# Swaps in a nanobody against a tetratricopeptide repeat protein

An arginine stood out at this site: a long, charged side chain on a helix, in reach of several residues from two loops of the starting nanobody. It belonged to the target, a tetratricopeptide repeat protein from Gammaproteobacteria. Every structure and binding verdict here came from computation, and none from experiment.

Target sequence: VEIAHFYCVLALQAMGSDDLDRVMSLLKRADAADKQCARVSIMFGRIYMAQNDYAKAAESLQRVLSQDKELVSETLPMLQECYTHLPE

Starting nanobody: EVQLVESGGGQVETGGSLRLSCQASGSLYTIFQVAWFRQRPGKEREFVATINLLMDIITYGSSVKGRFTISRDNAKSTVYLQMNSLKPEDTAVYYCYAKKLRTSSWGQGTQVTVSS

The predicted pose of the binder on its target:
């Protein structure tokens, strides 16, 4: 959890320098460090949404539902937006 | 590419308040950072406040900390700058800046004038 959080902070810093490859590498390391970290899944989801890859965004955000019940209410609006861009 | 429209500028007396709005043309969920900058007469553009939309991490410039508050409303695709206890030195054109993954956008600016 703390290691995954550390990698998420580094990914935020990499976004400031427009290094998307480094952002994705750092988030993959965060996911490997804690597969149950909902914060990582939300960050992947948001990045995929920004890339208009709503299928991958929804897949990432759906993981939050089993990872952390307290983040579900924040995640559902994002999932709903993804679904408006996807076939049923 | 995101388009940004600032509003809420105007003239106010010292000690007054204004709320600036920055409305984005798309969902805030696709924007990672929004910032306010200002350009005072005869000065270069300077940082005022920023919000990271992924983690809600907020940072203020030292000259406005404690007086200005940045916030957001995802449903309206809008980021706000509440400016309280305004001083004449806050007179400037205020610009909204938004950053997506590899692209960024500036708004057109809104004039804030604080009279003594």
């Amino acid at each position: 959890v703390e290691i995954a959080h550390f990698y998420c902070v580094l990914a935020l810093q990499a976004m400031g320098s427009d290094d998307l490859d480094r952002v994705m590498s750092l988030l993959k390391r965060a996911d490997a460090a804690d597969k149950q970290c909902a914060r990582v899944s939300i960050m992947f989801g948001r990045i995929y949404m920004a890339q208009n890859d709503y299928a991958k965004a929804a897949e990432s955000l759906q993981r939050v539902l089993s990872q952390d019940k307290e983040l579900v209410s924040e995640t559902l609006p994002m999932l709903q937006e993804c679904y408006t861009h996807l076939p049923e | 590419e995101v388009q940004l429209v600032e509003s809420g500028g105007g003239q106010v007396e010292t000690g007054g308040s204004l709320r600036l709005s920055c409305q984005a043309s798309g969902s805030l969920y696709t924007i990672f950072q929004v910032a306010w900058f200002r350009q005072r007469p005869g000065k270069e553009r300077e940082f005022v406040a920023t919000i990271n939309l992924l983690m809600d991490i907020i940072t203020y410039g030292s000259s406005v900390k404690g007086r200005f508050t940045i916030s957001r409303d995802n449903a309206k695709s809008t980021v706000y700058l509440q400016m309280n206890s305004l001083k004449p030195e806050d007179t400037a054109v205020y610009y909204c800046y938004a950053k997506k993954l590899r692209t960024s956008s500036w708004g057109q600016g809104t004039q804030v004038t604080v009279s003594s």

Numbering runs sequentially along each chain, with no antibody scheme. The arginine, target R46, hydrogen-bonded to the binder's backbone at L28, Y29 and I31 in CDR1 and L53 in CDR2. Nearby, the target offered nonpolar side chains such as L12, M15, M49 and M78, and charges at D18, R39 and E81. Each mutant was made from the best design so far, called the reference, and compared with it. All swaps were in the binder.

## Y29D+F32I+N52V

With Y29D+F32I+N52V, predicted affinity fell sharply. In CDR1, Y29 had rested against target R46, M49 and M78, and F32 against M15, R46, I47 and A50. N52 in CDR2 had only grazed target L12. The mutant had no reliable pose. Removing both rings and putting a charge beside methionines probably hurt, though the swaps could not be judged separately.

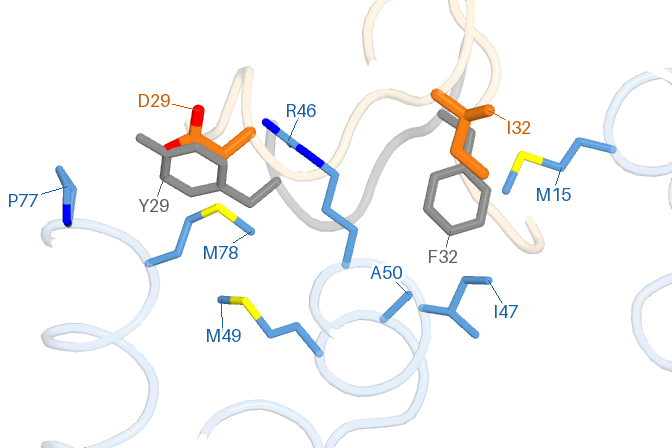
Y29D and F32I near target M15, R46, M49 and M78, with old side chains in gray, new ones in orange and target residues in blue. Only one of the repeated predictions is pictured each time, with dashes for its possible hydrogen bonds; the text counts only contacts that most of the models share.

## F32L

As I read the prediction, F32L was a non-event for binding. Leucine only brushed target M15 and A50, where the ring had made broader contact. The binder's T30 also left target A50, and its L54 left R46. The ring therefore seemed dispensable, but the starting design remained the reference.

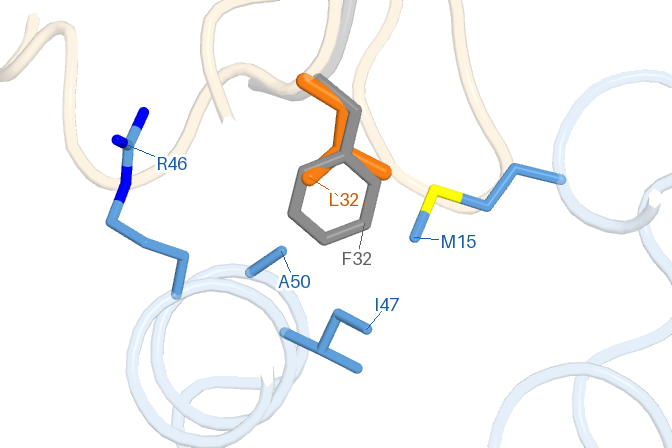
F32L beside target M15, R46, I47 and A50.

## S27I+Y29R+L101M

The computed consequence of S27I+Y29R+L101M was greatly weakened binding. S27 in CDR1 had hydrogen-bonded to target E81, and L101 in CDR3 had lain against target L20 and Q51. No credible complex emerged. Isoleucine lacks serine's hydroxyl, and arginine at 29 would bring a like charge toward target R46; either could have contributed.

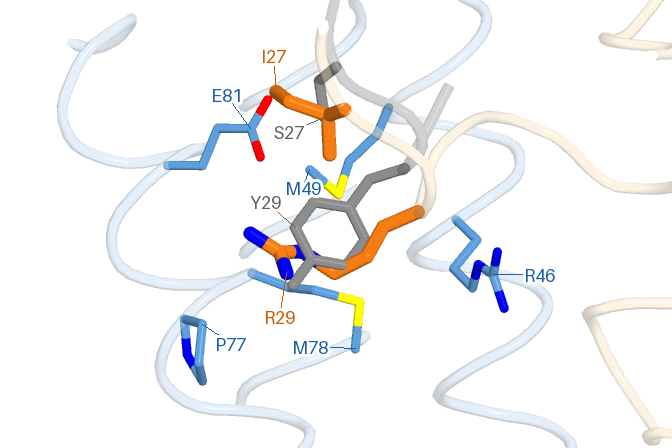
Y29R and S27I near target R46, M49, M78 and E81.

## F32L+L53F+M55L

With F32L+L53F+M55L, predicted affinity rose. L32 sat against target M15, R46 and A50. In CDR2, position 53 traded its backbone hydrogen bond for packing against target R46, plausibly because an aromatic ring suits arginine's flat, charged end. Position 55 moved from target L12 and R39 to C8, V9 and M43, and the binder's L54 also reached M43.

Since F32L alone had changed little, the CDR2 swaps probably mattered, separately or in combination. This mutant became the reference.

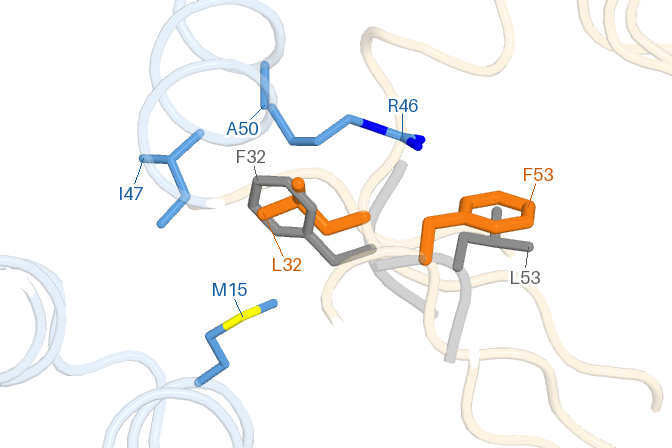
F32L and L53F beside target M15, R46, I47 and A50.

## I31N+L55N+D56N

To my eye, I31N+L55N+D56N was a heavy loss for predicted binding. I31 had bonded to target R46 through its backbone, and L55 had covered target C8, V9 and M43. D56 in CDR2 had formed a salt bridge with target R39, while lying near the like charge of E74. The pose became uncertain, perhaps because asparagine could replace neither the nonpolar surface nor the charge.

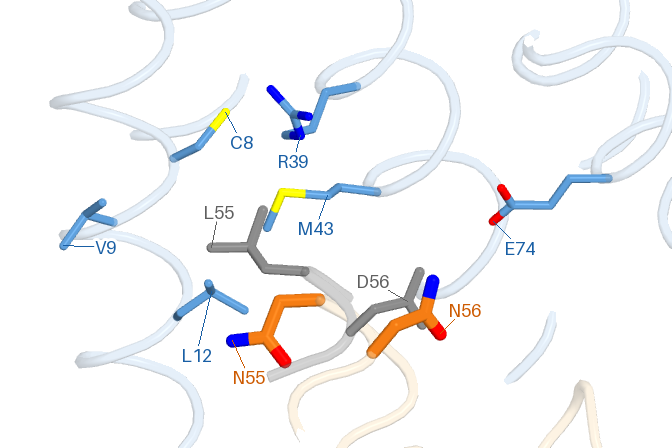
L55N and D56N near target C8, V9, R39, M43 and E74.

## N52D

N52D resulted in weaker modelled binding. Both asparagine and aspartate lay against target L12, while the binder's F53 went from packing on target R46 to a backbone hydrogen bond with it. That shift may have been the cost in this setting. The reference was unchanged.

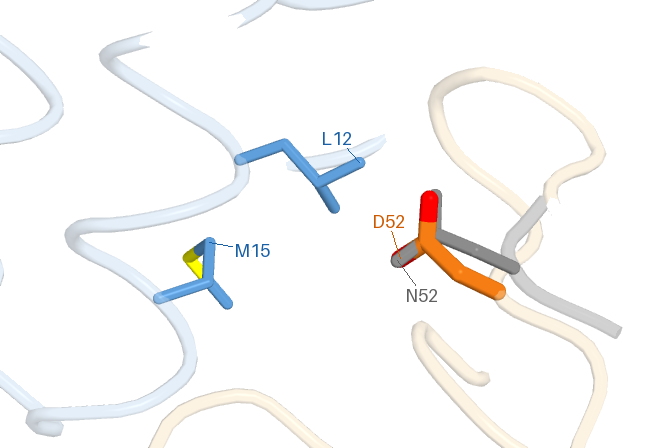
N52D beside target L12 and M15.

## L28I+L54D+L55I

With L28I+L54D+L55I, expected affinity dropped. L54 had nestled among target M15, M43, R46 and I47. Aspartate gained a salt bridge to R46 and a backbone bond to R39, but gave up M15 and I47 and approached the target's acidic E74. I55 touched target C8, V9, L12 and R39.

In CDR1, positions 28 and 31 lost their backbone bonds to target R46, and S27 lost its bond to E81. The new contacts apparently did not cover these losses.

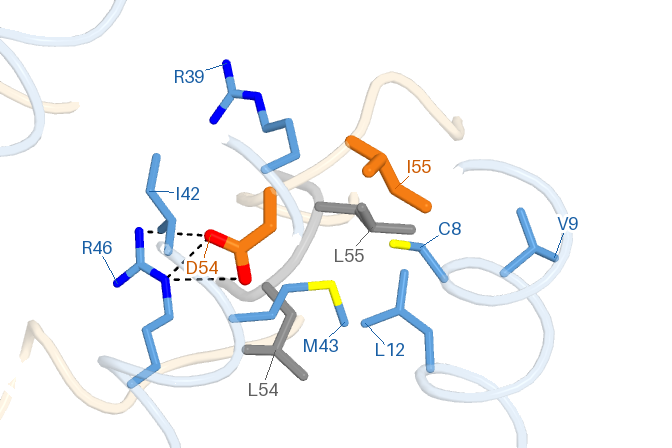
L54D and L55I among target C8, V9, L12, R39, M43 and R46.

## I57E+T103G

I took I57E+T103G as a major predicted setback for binding. I57 in CDR2 had only skimmed target L12, and T103 in CDR3 had no lasting target contact. Such sparse contacts did not explain why the mutant lacked a dependable pose; an effect on loop shape was possible.

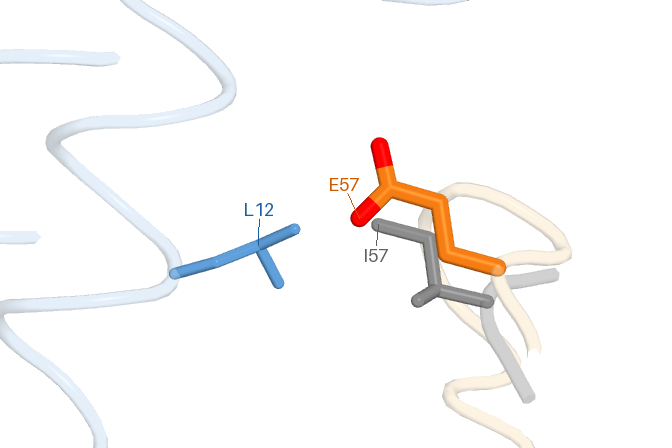
I57E near target L12.

## L28P+K100Q

The predicted consequence of L28P+K100Q was strengthened binding. Position 28 lost its backbone bond to target R46, and position 100 in CDR3 lost its contact with A50. Around them, the binder's Y29 gained packing on target E81, T30 on A50 and L32 on M43, while S27 let go of E81, L32 of A50 and L54 of M15.

Proline may have settled CDR1 into a useful shape, but neither swap was tested alone. Both passed into the reference.

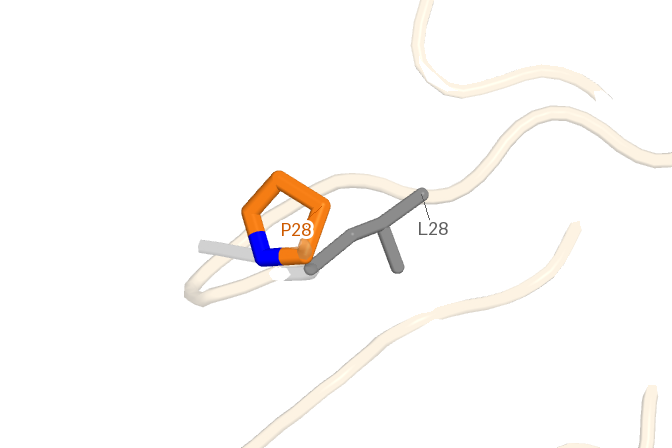
L28P, with no target residue close enough to be drawn.

## F53L+I57T+T103G

With F53L+I57T+T103G, computed affinity fell steeply. The swaps removed the ring that had lain on target R46, made the residue grazing L12 more polar, and trimmed a side chain with no steady target contact. No trustworthy pose remained. The ring was a natural suspect, although the starting design had managed with leucine there.

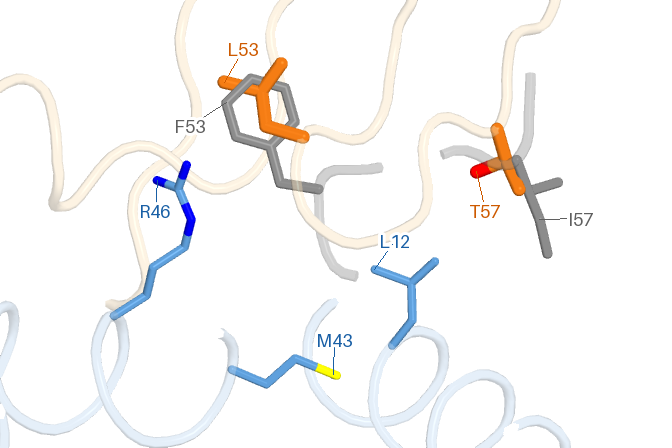
F53L and I57T near target L12, M43 and R46.

## I58P

By my reading, I58P was a gain for modelled binding. Neither residue at this CDR2 position held a steady target contact, and the binder's I31 lost its backbone bond to target R46. The contacts thus offered no explanation, though proline might have stiffened the loop. This mutant became the reference.

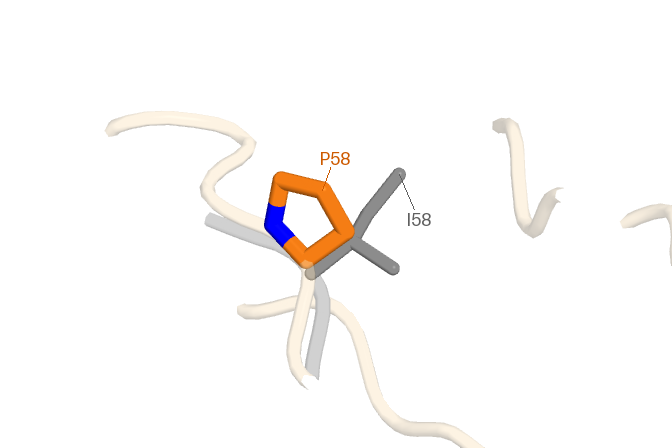
I58P, with no target residue near enough to appear.

## Y29M

Y29M led to weaker predicted binding. Methionine kept tyrosine's backbone bond to target R46 and its neighbors M49, P77, M78 and E81. With the partners unchanged, I inferred that a broad, rigid ring fitted this surface better than a flexible chain. Tyrosine stayed.

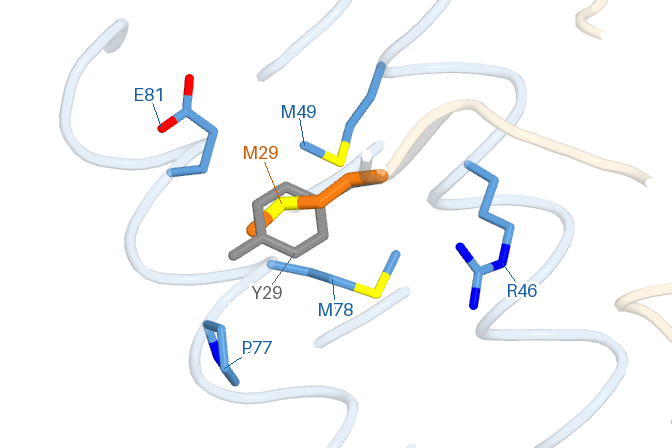
Y29M against target R46, M49, P77, M78 and E81.

## L32Y+L54D+L55I

With L32Y+L54D+L55I, predicted affinity stayed about where it was. Position 32 left target M43 and R46 to pack on M15 and hydrogen-bond to its backbone. L54, by now among target C8, L12, L27 and M43, gave way to an aspartate that bridged R39 and R46 but lay near E74. I55 kept target H5 and L12 and exchanged C8 for V9.

The binder's I31 and R102 gained backbone bonds to target R46 and D18, respectively, but F53 came off R46 and D56 lost its bridge to R39. Gains and losses seemed to cancel, and the reference stood.

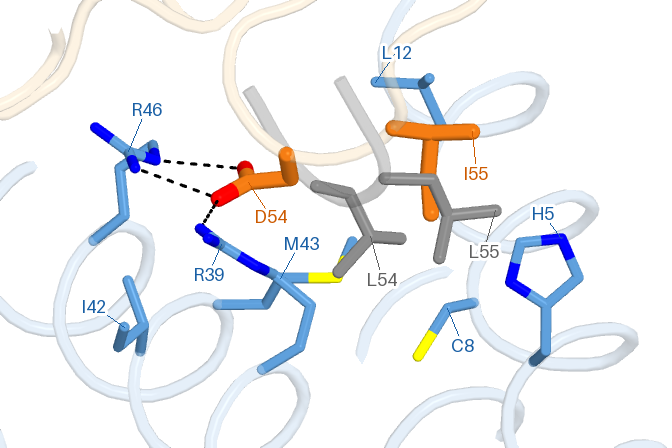
L54D and L55I among target H5, C8, L12, R39, M43 and R46.

## N52L+L54F+L101M

As I saw it, N52L+L54F+L101M was a severe loss for expected binding. N52 had touched target L12, L54 had occupied the pocket of C8, L12, L27 and M43, and L101 had rested on L20 and A50. The mutant could not be placed with confidence. Phenylalanine may have overfilled the pocket, but the other swaps could equally have been responsible.

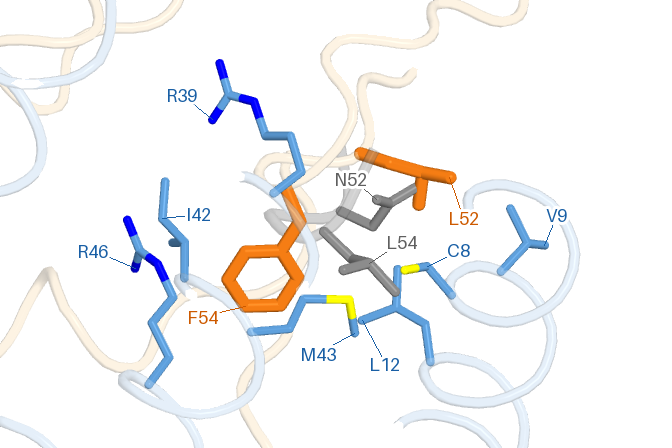
L54F and N52L near target C8, L12, R39, M43 and R46.

## Q33G+N52D+T103G

The computed consequence of Q33G+N52D+T103G was stronger binding. Position 52 stayed against target L12, and neither 33 in CDR1 nor 103 had a steady target contact before or after, so the contacts left the gain unexplained. N52D alone had hurt an earlier reference, and T103G had appeared in two mutants without a reliable pose, suggesting that context mattered. All three swaps entered the reference.

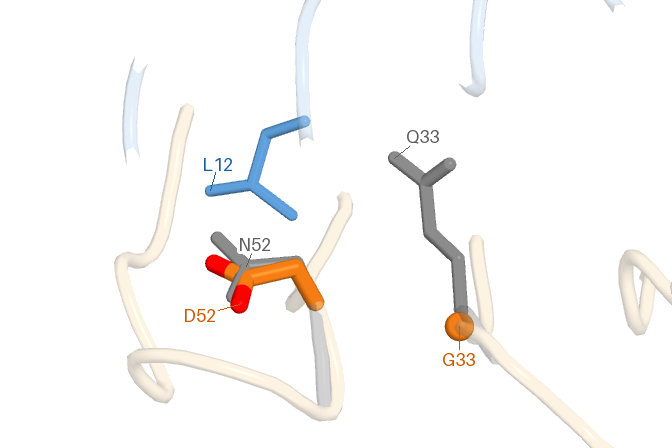
N52D and Q33G, with target L12 nearby.

## T30W

With T30W, modelled affinity plunged. Threonine in CDR1 had fitted against target M49 and A50; tryptophan kept only A50, although the binder's L32 gained M15. The large ring was probably too bulky for this spot on the helix, and it was not kept.

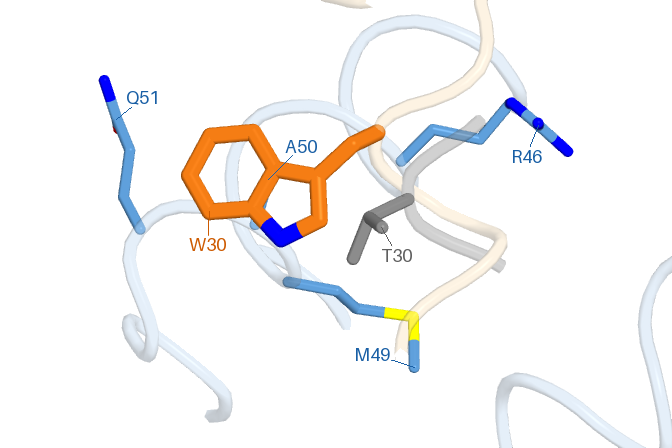
T30W beside target R46, M49, A50 and Q51.

## I31N+D52T+L54I

I counted I31N+D52T+L54I as a large predicted loss for binding. I31 had only brushed target R46, D52 had lain on L12, and L54 had been enclosed by C8, L12, L27, R39, V40 and M43. No convincing pose was found. Isoleucine branches closer to the backbone and may have fitted the pocket poorly, but I31N had also featured in an earlier mutant that lost its pose.

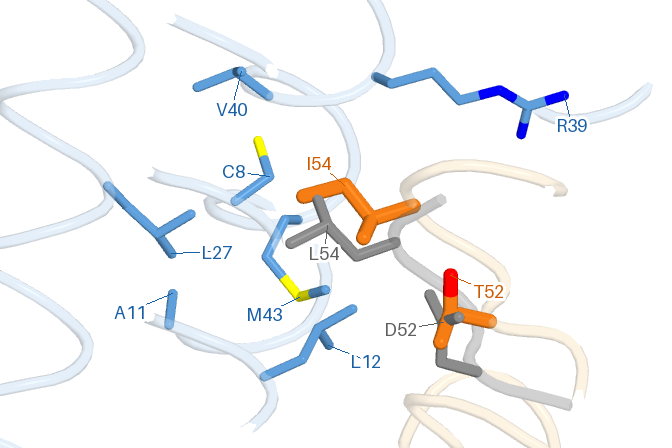
L54I and D52T near target C8, L12, L27, R39, V40 and M43.

## What the target wanted

The best design was the reference completed by Q33G+N52D+T103G. It carried L28P+F32L+Q33G+N52D+L53F+M55L+I58P+K100Q+T103G, had a confidently modelled interface, and was predicted to bind far better than the start.

Final nanobody: EVQLVESGGGQVETGGSLRLSCQASGSPYTILGVAWFRQRPGKEREFVATIDFLLDIPTYGSSVKGRFTISRDNAKSTVYLQMNSLKPEDTAVYYCYAKQLRGSSWGQGTQVTVSS

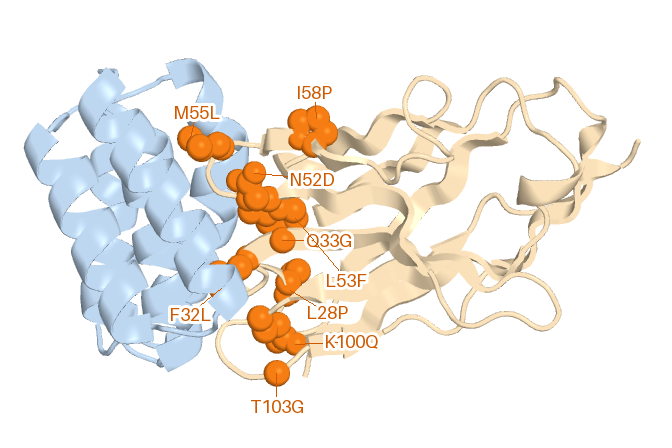
The whole final complex, with the target in pale blue, the binder in pale orange and side chains that differ from the start as orange spheres.

In CDR1, the predictions favored tyrosine at 29, lying on target M49, P77, M78 and E81 with its backbone bonded to R46, and a small residue at 30 against M49 and A50. Position 32 accepted leucine or a ring. In CDR2, they favored phenylalanine at 53 on target R46, leucine at 54 in the pocket around L27 and M43, and leucine at 55 against H5, C8 and L12, though these were never tested singly. Proline at 58 helped without steady contact, and proline at 28 may have helped too.

The favored design also paired binder D56 with target R39, K99 with D18 and framework R72 with E74, although R72 lay near the like charges of R39 and R46. Its L101 covered target L20, I47 and A50.

The predictions argued most directly against bulk at 30 and against losing the ring at 29. Mutants with aspartate at 54 brought no net gain despite new salt bridges. Asparagine at 31, changes at 57 and methionine at 101 deserved caution, having appeared only in combinations that lost the pose.